Engineer: The target is an OmpA family protein from Cocleimonas, possibly just one domain of it: MNKTLLSTTLSVILLSGVSTAHANDFYFAANGMHAEYGDDFDEAGFNVAVGKYIGSGKHVSLELGYTDFGDTAISQGGIEREFEATAIQFSAVGYVPLTPRAGIYGRVGAERIRTEVSSNNVRVRVEETNPFVGVGGYYNVTENIDVRIEYQRHEQLDEYFDSYNAGLTVDTL

The starting minibinder is: LFEEYAKELVAYFNKVVDIFEALYNLDPDDDEELREKLAEDLADAIEELFDFITEIEDELENQ

Co-folded model of the target and the binder:
Amino acid sequence: MNKTLLSTTLSVILLSGVSTAHANDFYFAANGMHAEYGDDFDEAGFNVAVGKYIGSGKHVSLELGYTDFGDTAISQGGIEREFEATAIQFSAVGYVPLTPRAGIYGRVGAERIRTEVSSNNVRVRVEETNPFVGVGGYYNVTENIDVRIEYQRHEQLDEYFDSYNAGLTVDTL
Amino acid sequence: LFEEYAKELVAYFNKVVDIFEALYNLDPDDDEELREKLAEDLADAIEELFDFITEIEDELENQ
Repeated sequence: MNKTLLSTTLSVILLSGVSTAHANDFYFAANGMHAEYGDDFDEAGFNVAVGKYIGSGKHVSLELGYTDFGDTAISQGGIEREFEATAIQFSAVGYVPLTPRAGIYGRVGAERIRTEVSSNNVRVRVEETNPFVGVGGYYNVTENIDVRIEYQRHEQLDEYFDSYNAGLTVDTL
Repeated sequence: LFEEYAKELVAYFNKVVDIFEALYNLDPDDDEELREKLAEDLADAIEELFDFITEIEDELENQ
């Protein structure tokens, strides 16, 4: 199964799990993402998540997410190397309303990043579980739909990298 | 096929949520020992959730 089909299948399983639970307190999230690995590498990717508000008043939520950071092929010295990365993410999100429809939020979480590097007949796979953080803003477009923008900082192989995320959430009924 | 994965995923996720809610509702001035135990249980439950999803990834990749 190729990586795109695998990532899509896992995303569907995650979203289907929430639908099977028949819960009114859940929301779905989907984001486009741009990841920057220093000055020399960047990738386009996506994230899907399911979330649940905790307590009263929509001040805290928990999210289970799956991120595909994308893949990049680099040719150096006539040798092509392919980098692929995905992550499983769990996080808590804290919201600070600024107006009735808009606010800011912070995120703290843990993620398991699976990185795969391929060159010729050799594949190296690394899995690491590390904390990650984010800050962002939301705007309530309709009763059930918010748009979000978010900056996140991640860690992998003792290096930090950043992602810039934009997307939406859809509340379930 | 996917229905079975989805059901187990919900169970793992709900376990993590239940432990987090217990921590969230705990009186911050009382029962520091219970707080530490729940925090450890939360970390363990998250790891179990991640392990399950990783198993799904591996199973699908090998098929």

Analyst: Every structure and outcome here comes from prediction, and none from experiment.

Engineer: Are F50L and E61Q tolerated together without loss of affinity?

Analyst: No, predicted affinity drops sharply. In the starting design, our reference, Phe50 on the binder's second helix covers target strand residues Ile88 to Phe90, Ala110 to Arg112, and Thr129. Binder Glu61 forms salt bridges with target Arg114 and Arg125. The changes remove a ring and a charge, but the variant has no reliable pose, and their effects can't be separated.

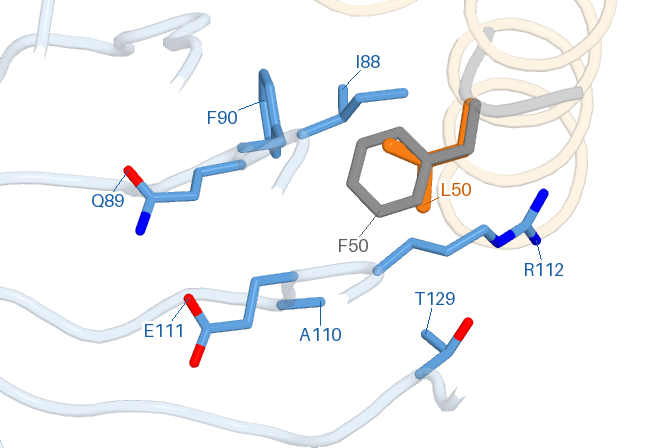
F50L beside target Ile88, Phe90 and Arg112, with the old side chain gray, the new one orange and target residues blue. Each close-up shows one of several predicted models, with close polar atoms joined by dashes; a bond that most other predictions lack is treated as absent in the text.

Engineer: How does V10G compare with the reference?

Analyst: It probably outperforms it, and becomes the new reference. Val10, on the binder's first helix, rests against Gly17 and Ala21 of the target's helix, which glycine only grazes. Binder Phe13 now reaches target Val18, and binder Ile56 reaches target Ile13, though some other packing is lost. Removing bulk may let the helices settle closer.

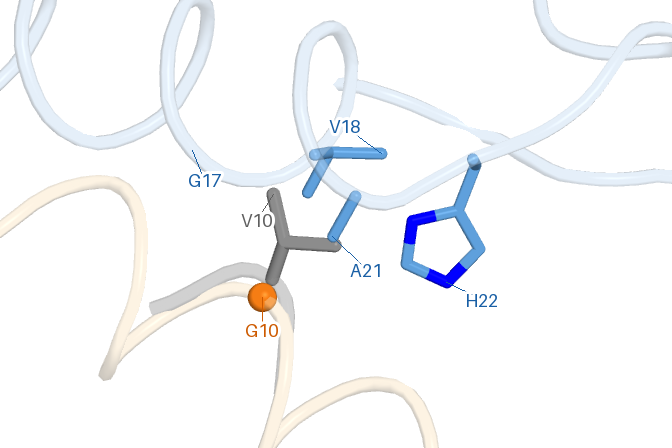
V10G beside target Gly17, Val18, Ala21 and His22.

Engineer: Would swapping the reference for the F13W, I53K variant improve our hit?

Analyst: No, a large setback is predicted, with no dependable pose. Binder Phe13 sits against target Val18, Leu64 and Phe90, and binder Ile53 against target Leu10, Leu64 and Ile88. Tryptophan could crowd this greasy region, and lysine could bury a charge in it. Either might be responsible.

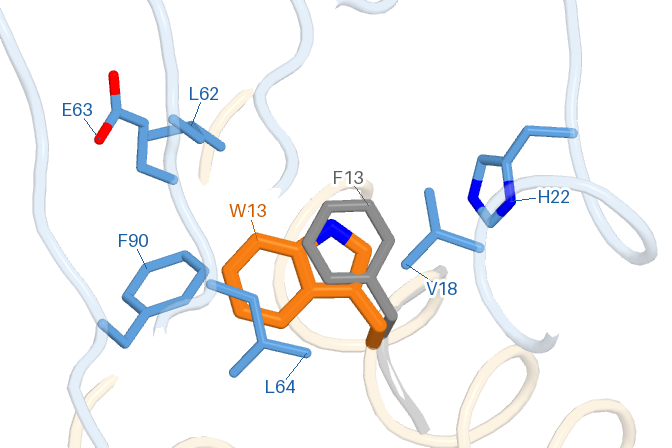
F13W, with the variant overlaid on the earlier pose, near target Val18, Leu64 and Phe90.

Engineer: Does Y5W weaken or strengthen the binder's grip?

Analyst: Neither, the predicted grip is essentially unchanged, so we keep Tyr5. Both rings lie against target Ile13 from early in the binder's first helix, and the larger one finds no additional partner.

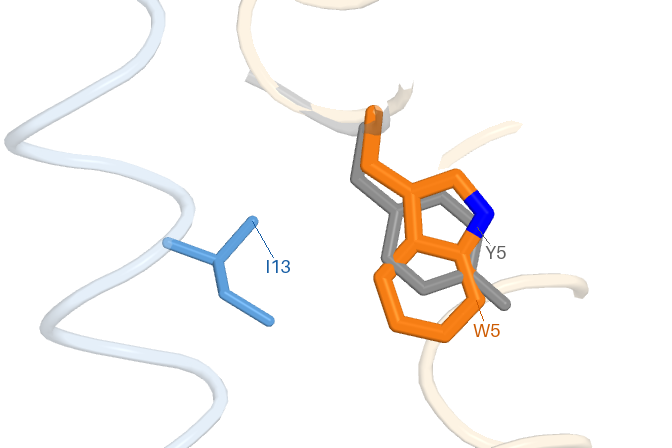
Y5W beside target Ile13.

Engineer: Does the F50I, D58R variant retain less affinity than the reference?

Analyst: Yes, far less in the prediction. Isoleucine only brushes target Ile88, Ala110 and Arg112, where the binder's Phe50 packs broadly. Binder Asp58 pairs with target Arg114 and Arg125, whereas arginine puts a like charge beside Arg114, despite gaining a salt bridge to target Glu127. Both lost packing and repulsion plausibly contribute.

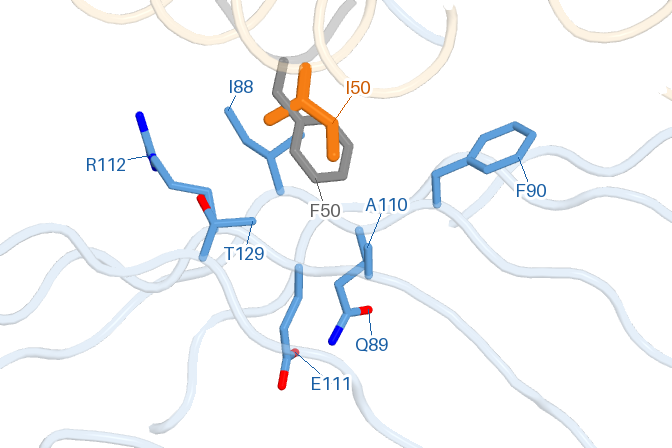
F50I beside target Ile88, Ala110 and Arg112.

Engineer: Are F50L, I53L and E57D tolerated without loss of affinity?

Analyst: No, the model shows a heavy loss and no trustworthy pose. All lie along the binder's second helix. The leucines reshape its packing around target Ile88, while aspartate shortens Glu57, which touches target Leu10 and pairs with target Arg114. No single change can be blamed.

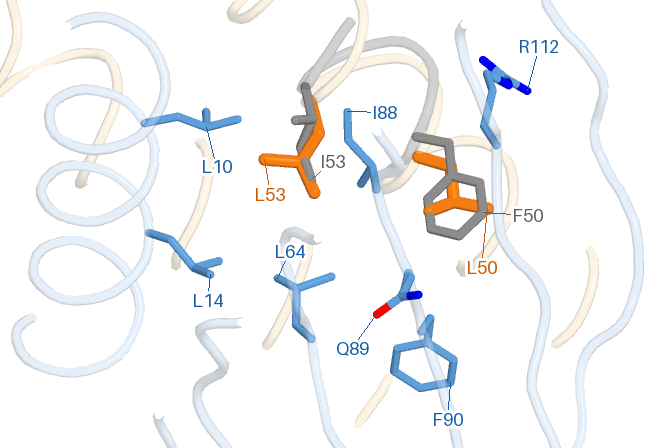
F50L and I53L near target Leu10, Leu64, Ile88 and Phe90.

Engineer: How does L9F measure up against the reference?

Analyst: It probably underperforms by a wide margin. Leu9, on the binder's first helix, touches target Ile13, Leu14 and Gly17. Phenylalanine gives up Ile13 and reaches target Val18 and Leu64. Those contacts don't explain the drop, though the ring may be too bulky for a close fit.

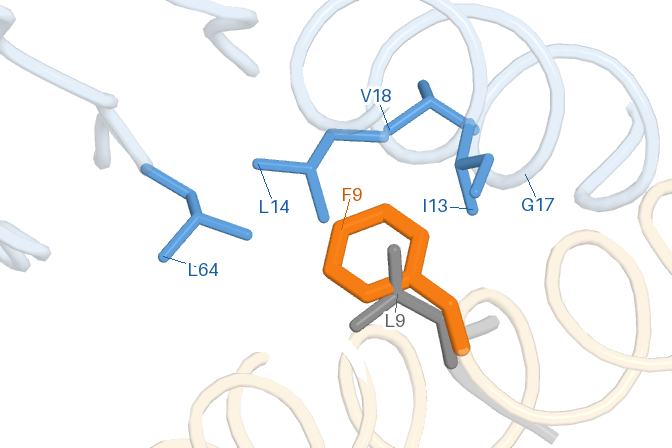
L9F among target Ile13, Leu14, Gly17, Val18 and Leu64.

Engineer: Would moving to the L42Y, I53V variant improve our hit?

Analyst: Yes, an improvement is predicted, and both changes carry forward. On the binder's second helix, Leu42 has no lasting target contact, but tyrosine reaches target Phe90. Valine at 53 keeps target Ile88 while releasing target Leu10 and Leu64. The backbone of binder Phe50 also gains a hydrogen bond to target Arg112. The new aromatic contact may help, but neither change appears alone.

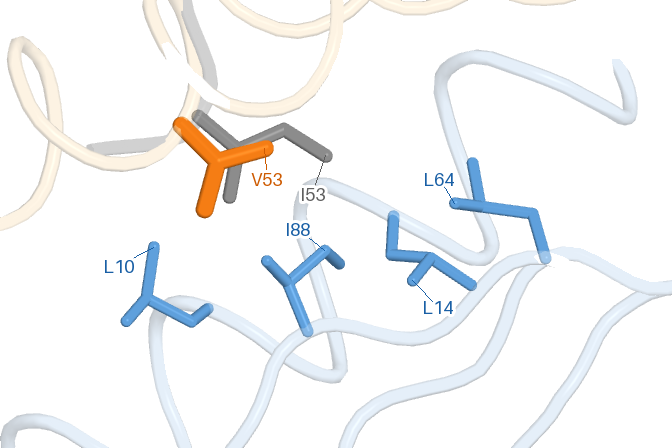
I53V near target Leu10, Leu14, Leu64 and Ile88.

Engineer: Do V17H, F50L and D58E together weaken or strengthen the grip?

Analyst: They are predicted to weaken it greatly. Histidine at binder position 17 keeps target Leu62 but trades target Lys52 for Ile54. Binder Leu50 retains only Ile88 from the ring's patch. Binder Glu58 keeps the salt bridge to target Arg114, loses Arg125 and approaches the like-charged Glu127. The damage may be shared.

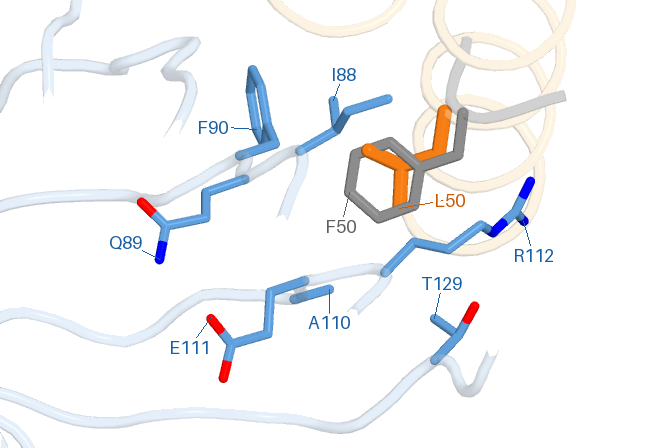
F50L beside target Ile88, Phe90, Ala110 and Arg112.

Engineer: Does the F50Y variant retain less affinity than the reference?

Analyst: Yes, it is expected to retain less. Tyrosine keeps the packing of binder Phe50 and adds hydrogen bonds to the backbone of target Phe90 and Ala110. Those bonds may not repay the cost of stripping water from a hydroxyl on this largely nonpolar patch.

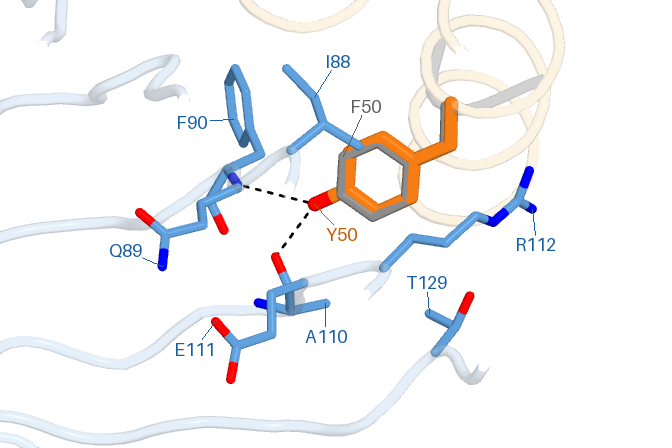
F50Y beside target Ile88, Phe90, Ala110 and Arg112.

Engineer: Are L1S, L9I and E57Q tolerated without loss of affinity?

Analyst: Yes, and predicted affinity even improves, making this the reference. Binder position 1 has no steady target contact either way. Binder Ile9 keeps target Leu14 and trades Ile13 and Leu64 for Gly17. Binder Gln57 still packs against target Leu10 and Arg114, but exchanges the Arg114 salt bridge for a hydrogen bond to target Thr86. It also removes a negative charge near target Glu127. That relief could matter, though the credit belongs to the set.

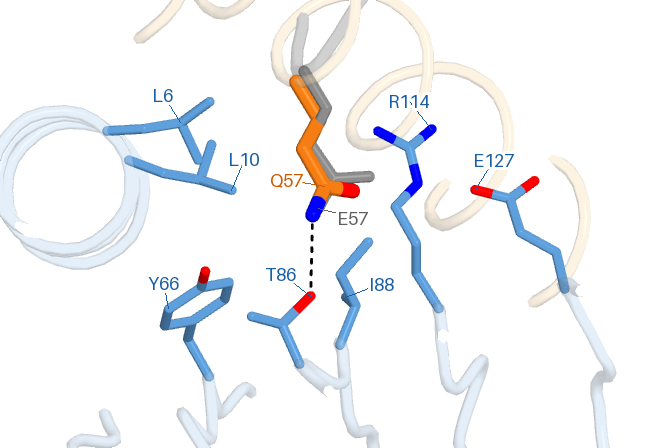
E57Q near target Leu10, Thr86, Arg114 and Glu127.

Engineer: How does the V16A, I46V variant compare with the reference?

Analyst: It probably matches it, so neither change is kept. Val16 and Ile46, on different binder helices, both touch target Phe90. Their smaller replacements still do, suggesting some latitude in size around that ring.

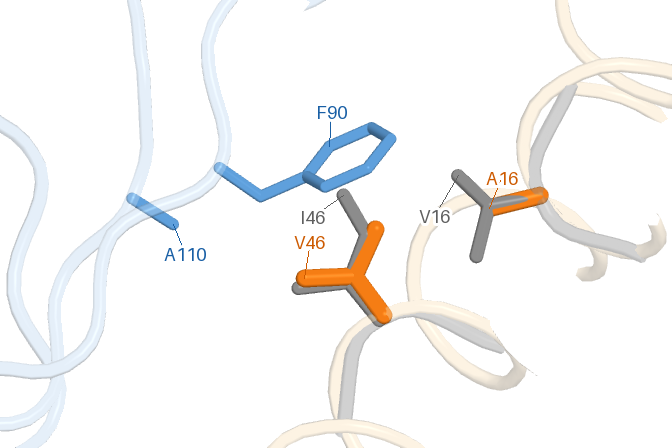
V16A and I46V near target Phe90 and Ala110.

Engineer: Would adopting A6Q improve our hit?

Analyst: No, it is predicted to be a lateral change, and the reference stands. Ala6, on the binder's first helix, touches target Ser16. Glutamine adds a hydrogen bond to that serine and reaches target Gly17, but perhaps the bond merely replaces one with water.

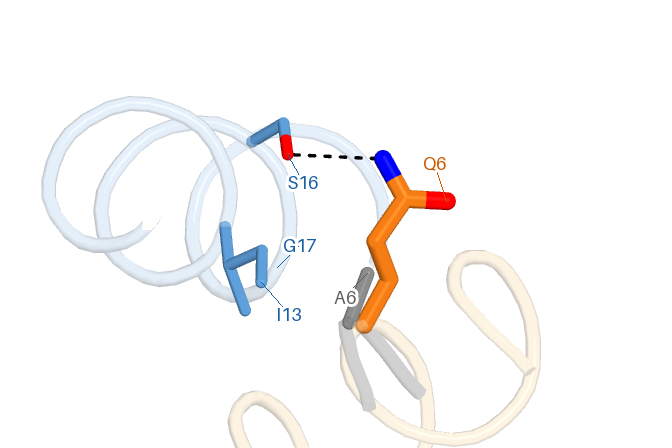
A6Q beside target Ile13, Ser16 and Gly17.

Engineer: Do A6Q, E47D and F50L together weaken or strengthen the grip?

Analyst: Neither, the modelled grip is about the same, and none is kept. Binder Gln6 again bonds to target Ser16, and either acid at binder position 47 only skims target Arg112. Binder Leu50 holds just Ile88 and Ala110 from the ring's patch, while binder Leu49 regains target Leu64. The contacts don't explain why leucine is tolerated here, but it means the earlier losses can't simply be pinned on F50L.

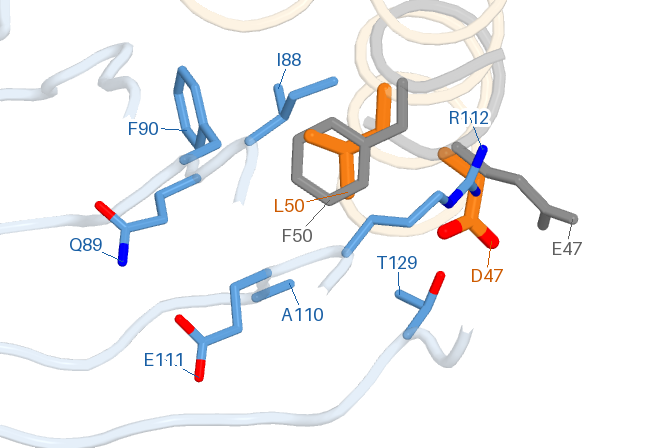
F50L and E47D near target Ile88, Ala110 and Arg112.

Engineer: Does the F50Y, Q57H, D58Y variant retain less affinity than the reference?

Analyst: Yes, much less is predicted. Binder Tyr50 repeats its hydrogen bonds to the target backbone. Binder His57 bonds to target Arg114 instead of Thr86, and binder Tyr58 loses both arginine salt bridges without finding a steady partner. F50Y alone is unfavorable in the earlier reference, and losing the acid probably adds to the cost.

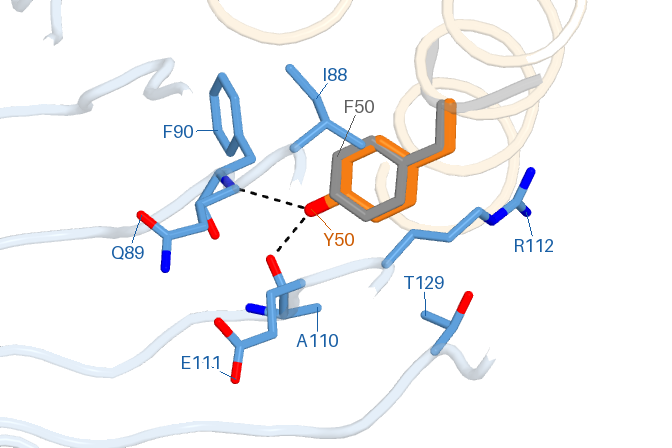
F50Y against target Ile88, Phe90, Ala110 and Arg112.

Engineer: Is V16A on its own tolerated without loss of affinity?

Analyst: Yes, with predicted affinity unchanged, so Val16 stays. Alanine still reaches target Phe90 from the binder's first helix, suggesting that valine's extra methyl groups contribute little.

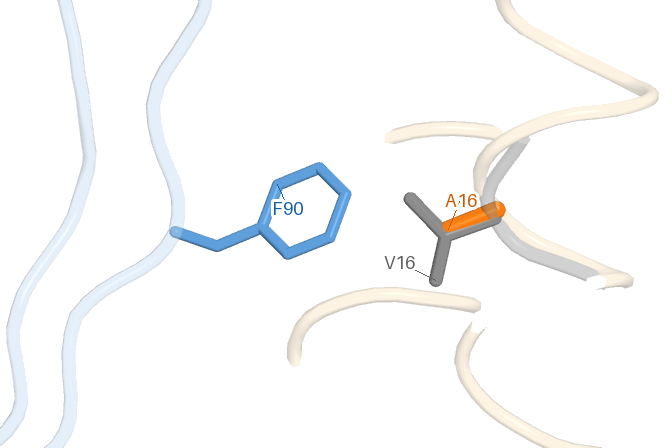
V16A beside target Phe90.

Engineer: How does the A6Q, F52Y variant fare against the reference?

Analyst: It probably matches it, and isn't adopted. Binder Gln6 makes its usual bond to target Ser16, while binder Gln57 loses its bond to target Thr86. Position 52, on the binder's second helix, has no persistent target contact with either ring, so the added hydroxyl seems to offer little.

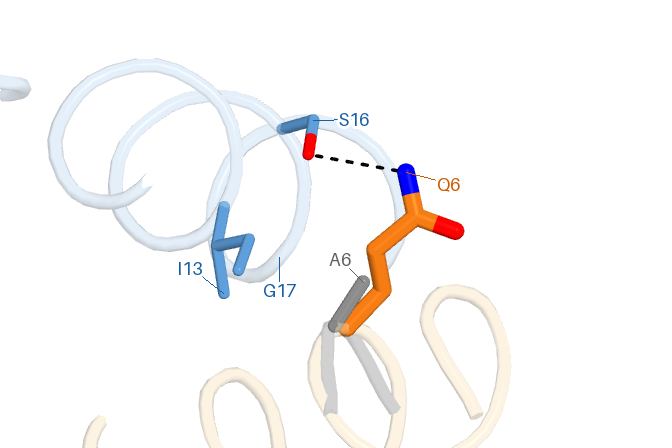
A6Q near target Ile13, Ser16 and Gly17.

Engineer: Which design is best overall?

Analyst: The one carrying L1S, L9I, V10G, L42Y, I53V and E57Q. It is predicted to bind far better than the start, with a confidently modelled interface. Its sequence is: SFEEYAKEIGAYFNKVVDIFEALYNLDPDDDEELREKLAEDYADAIEELFDFVTEIQDELENQ

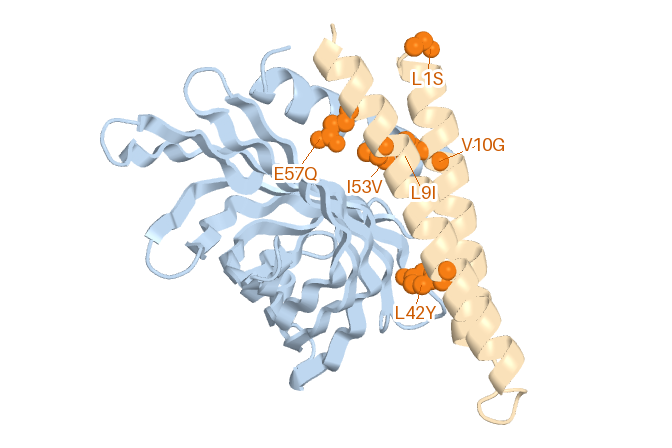
The whole final complex, target pale blue and binder pale orange, with side chains that differ from the start as orange spheres.

Engineer: What does this target want from a binder?

Analyst: The predictions favor broad nonpolar packing across its strands and helix. Binder Phe13, Tyr42, Ile46 and Leu49 gather around target Phe90, while Phe50 covers the patch between target Ile88 and Arg112. Phenylalanine is the safest choice at 50, although leucine passes in one combination. Binder Val17, Phe20 and Tyr24 extend the packing toward target Ile54, Val60 and Leu62.

Facing the target's helix, the model prefers compact residues: glycine at binder position 10, and aliphatic side chains at 9 and 53. At the charged end, the best design keeps binder Asp51 against target Arg112, and Asp58 and Glu61 against target Arg114 and Arg125, with a neutral glutamine at 57.

The predictions argue against phenylalanine at binder position 9 and tyrosine at 50. Tryptophan at 13, lysine at 53 and replacing Asp58 also look risky, though they appear only in combinations. The changes tried at binder positions 5, 6, 16, 46 and 52 make little difference, and an extra hydrogen bond does not by itself raise predicted affinity.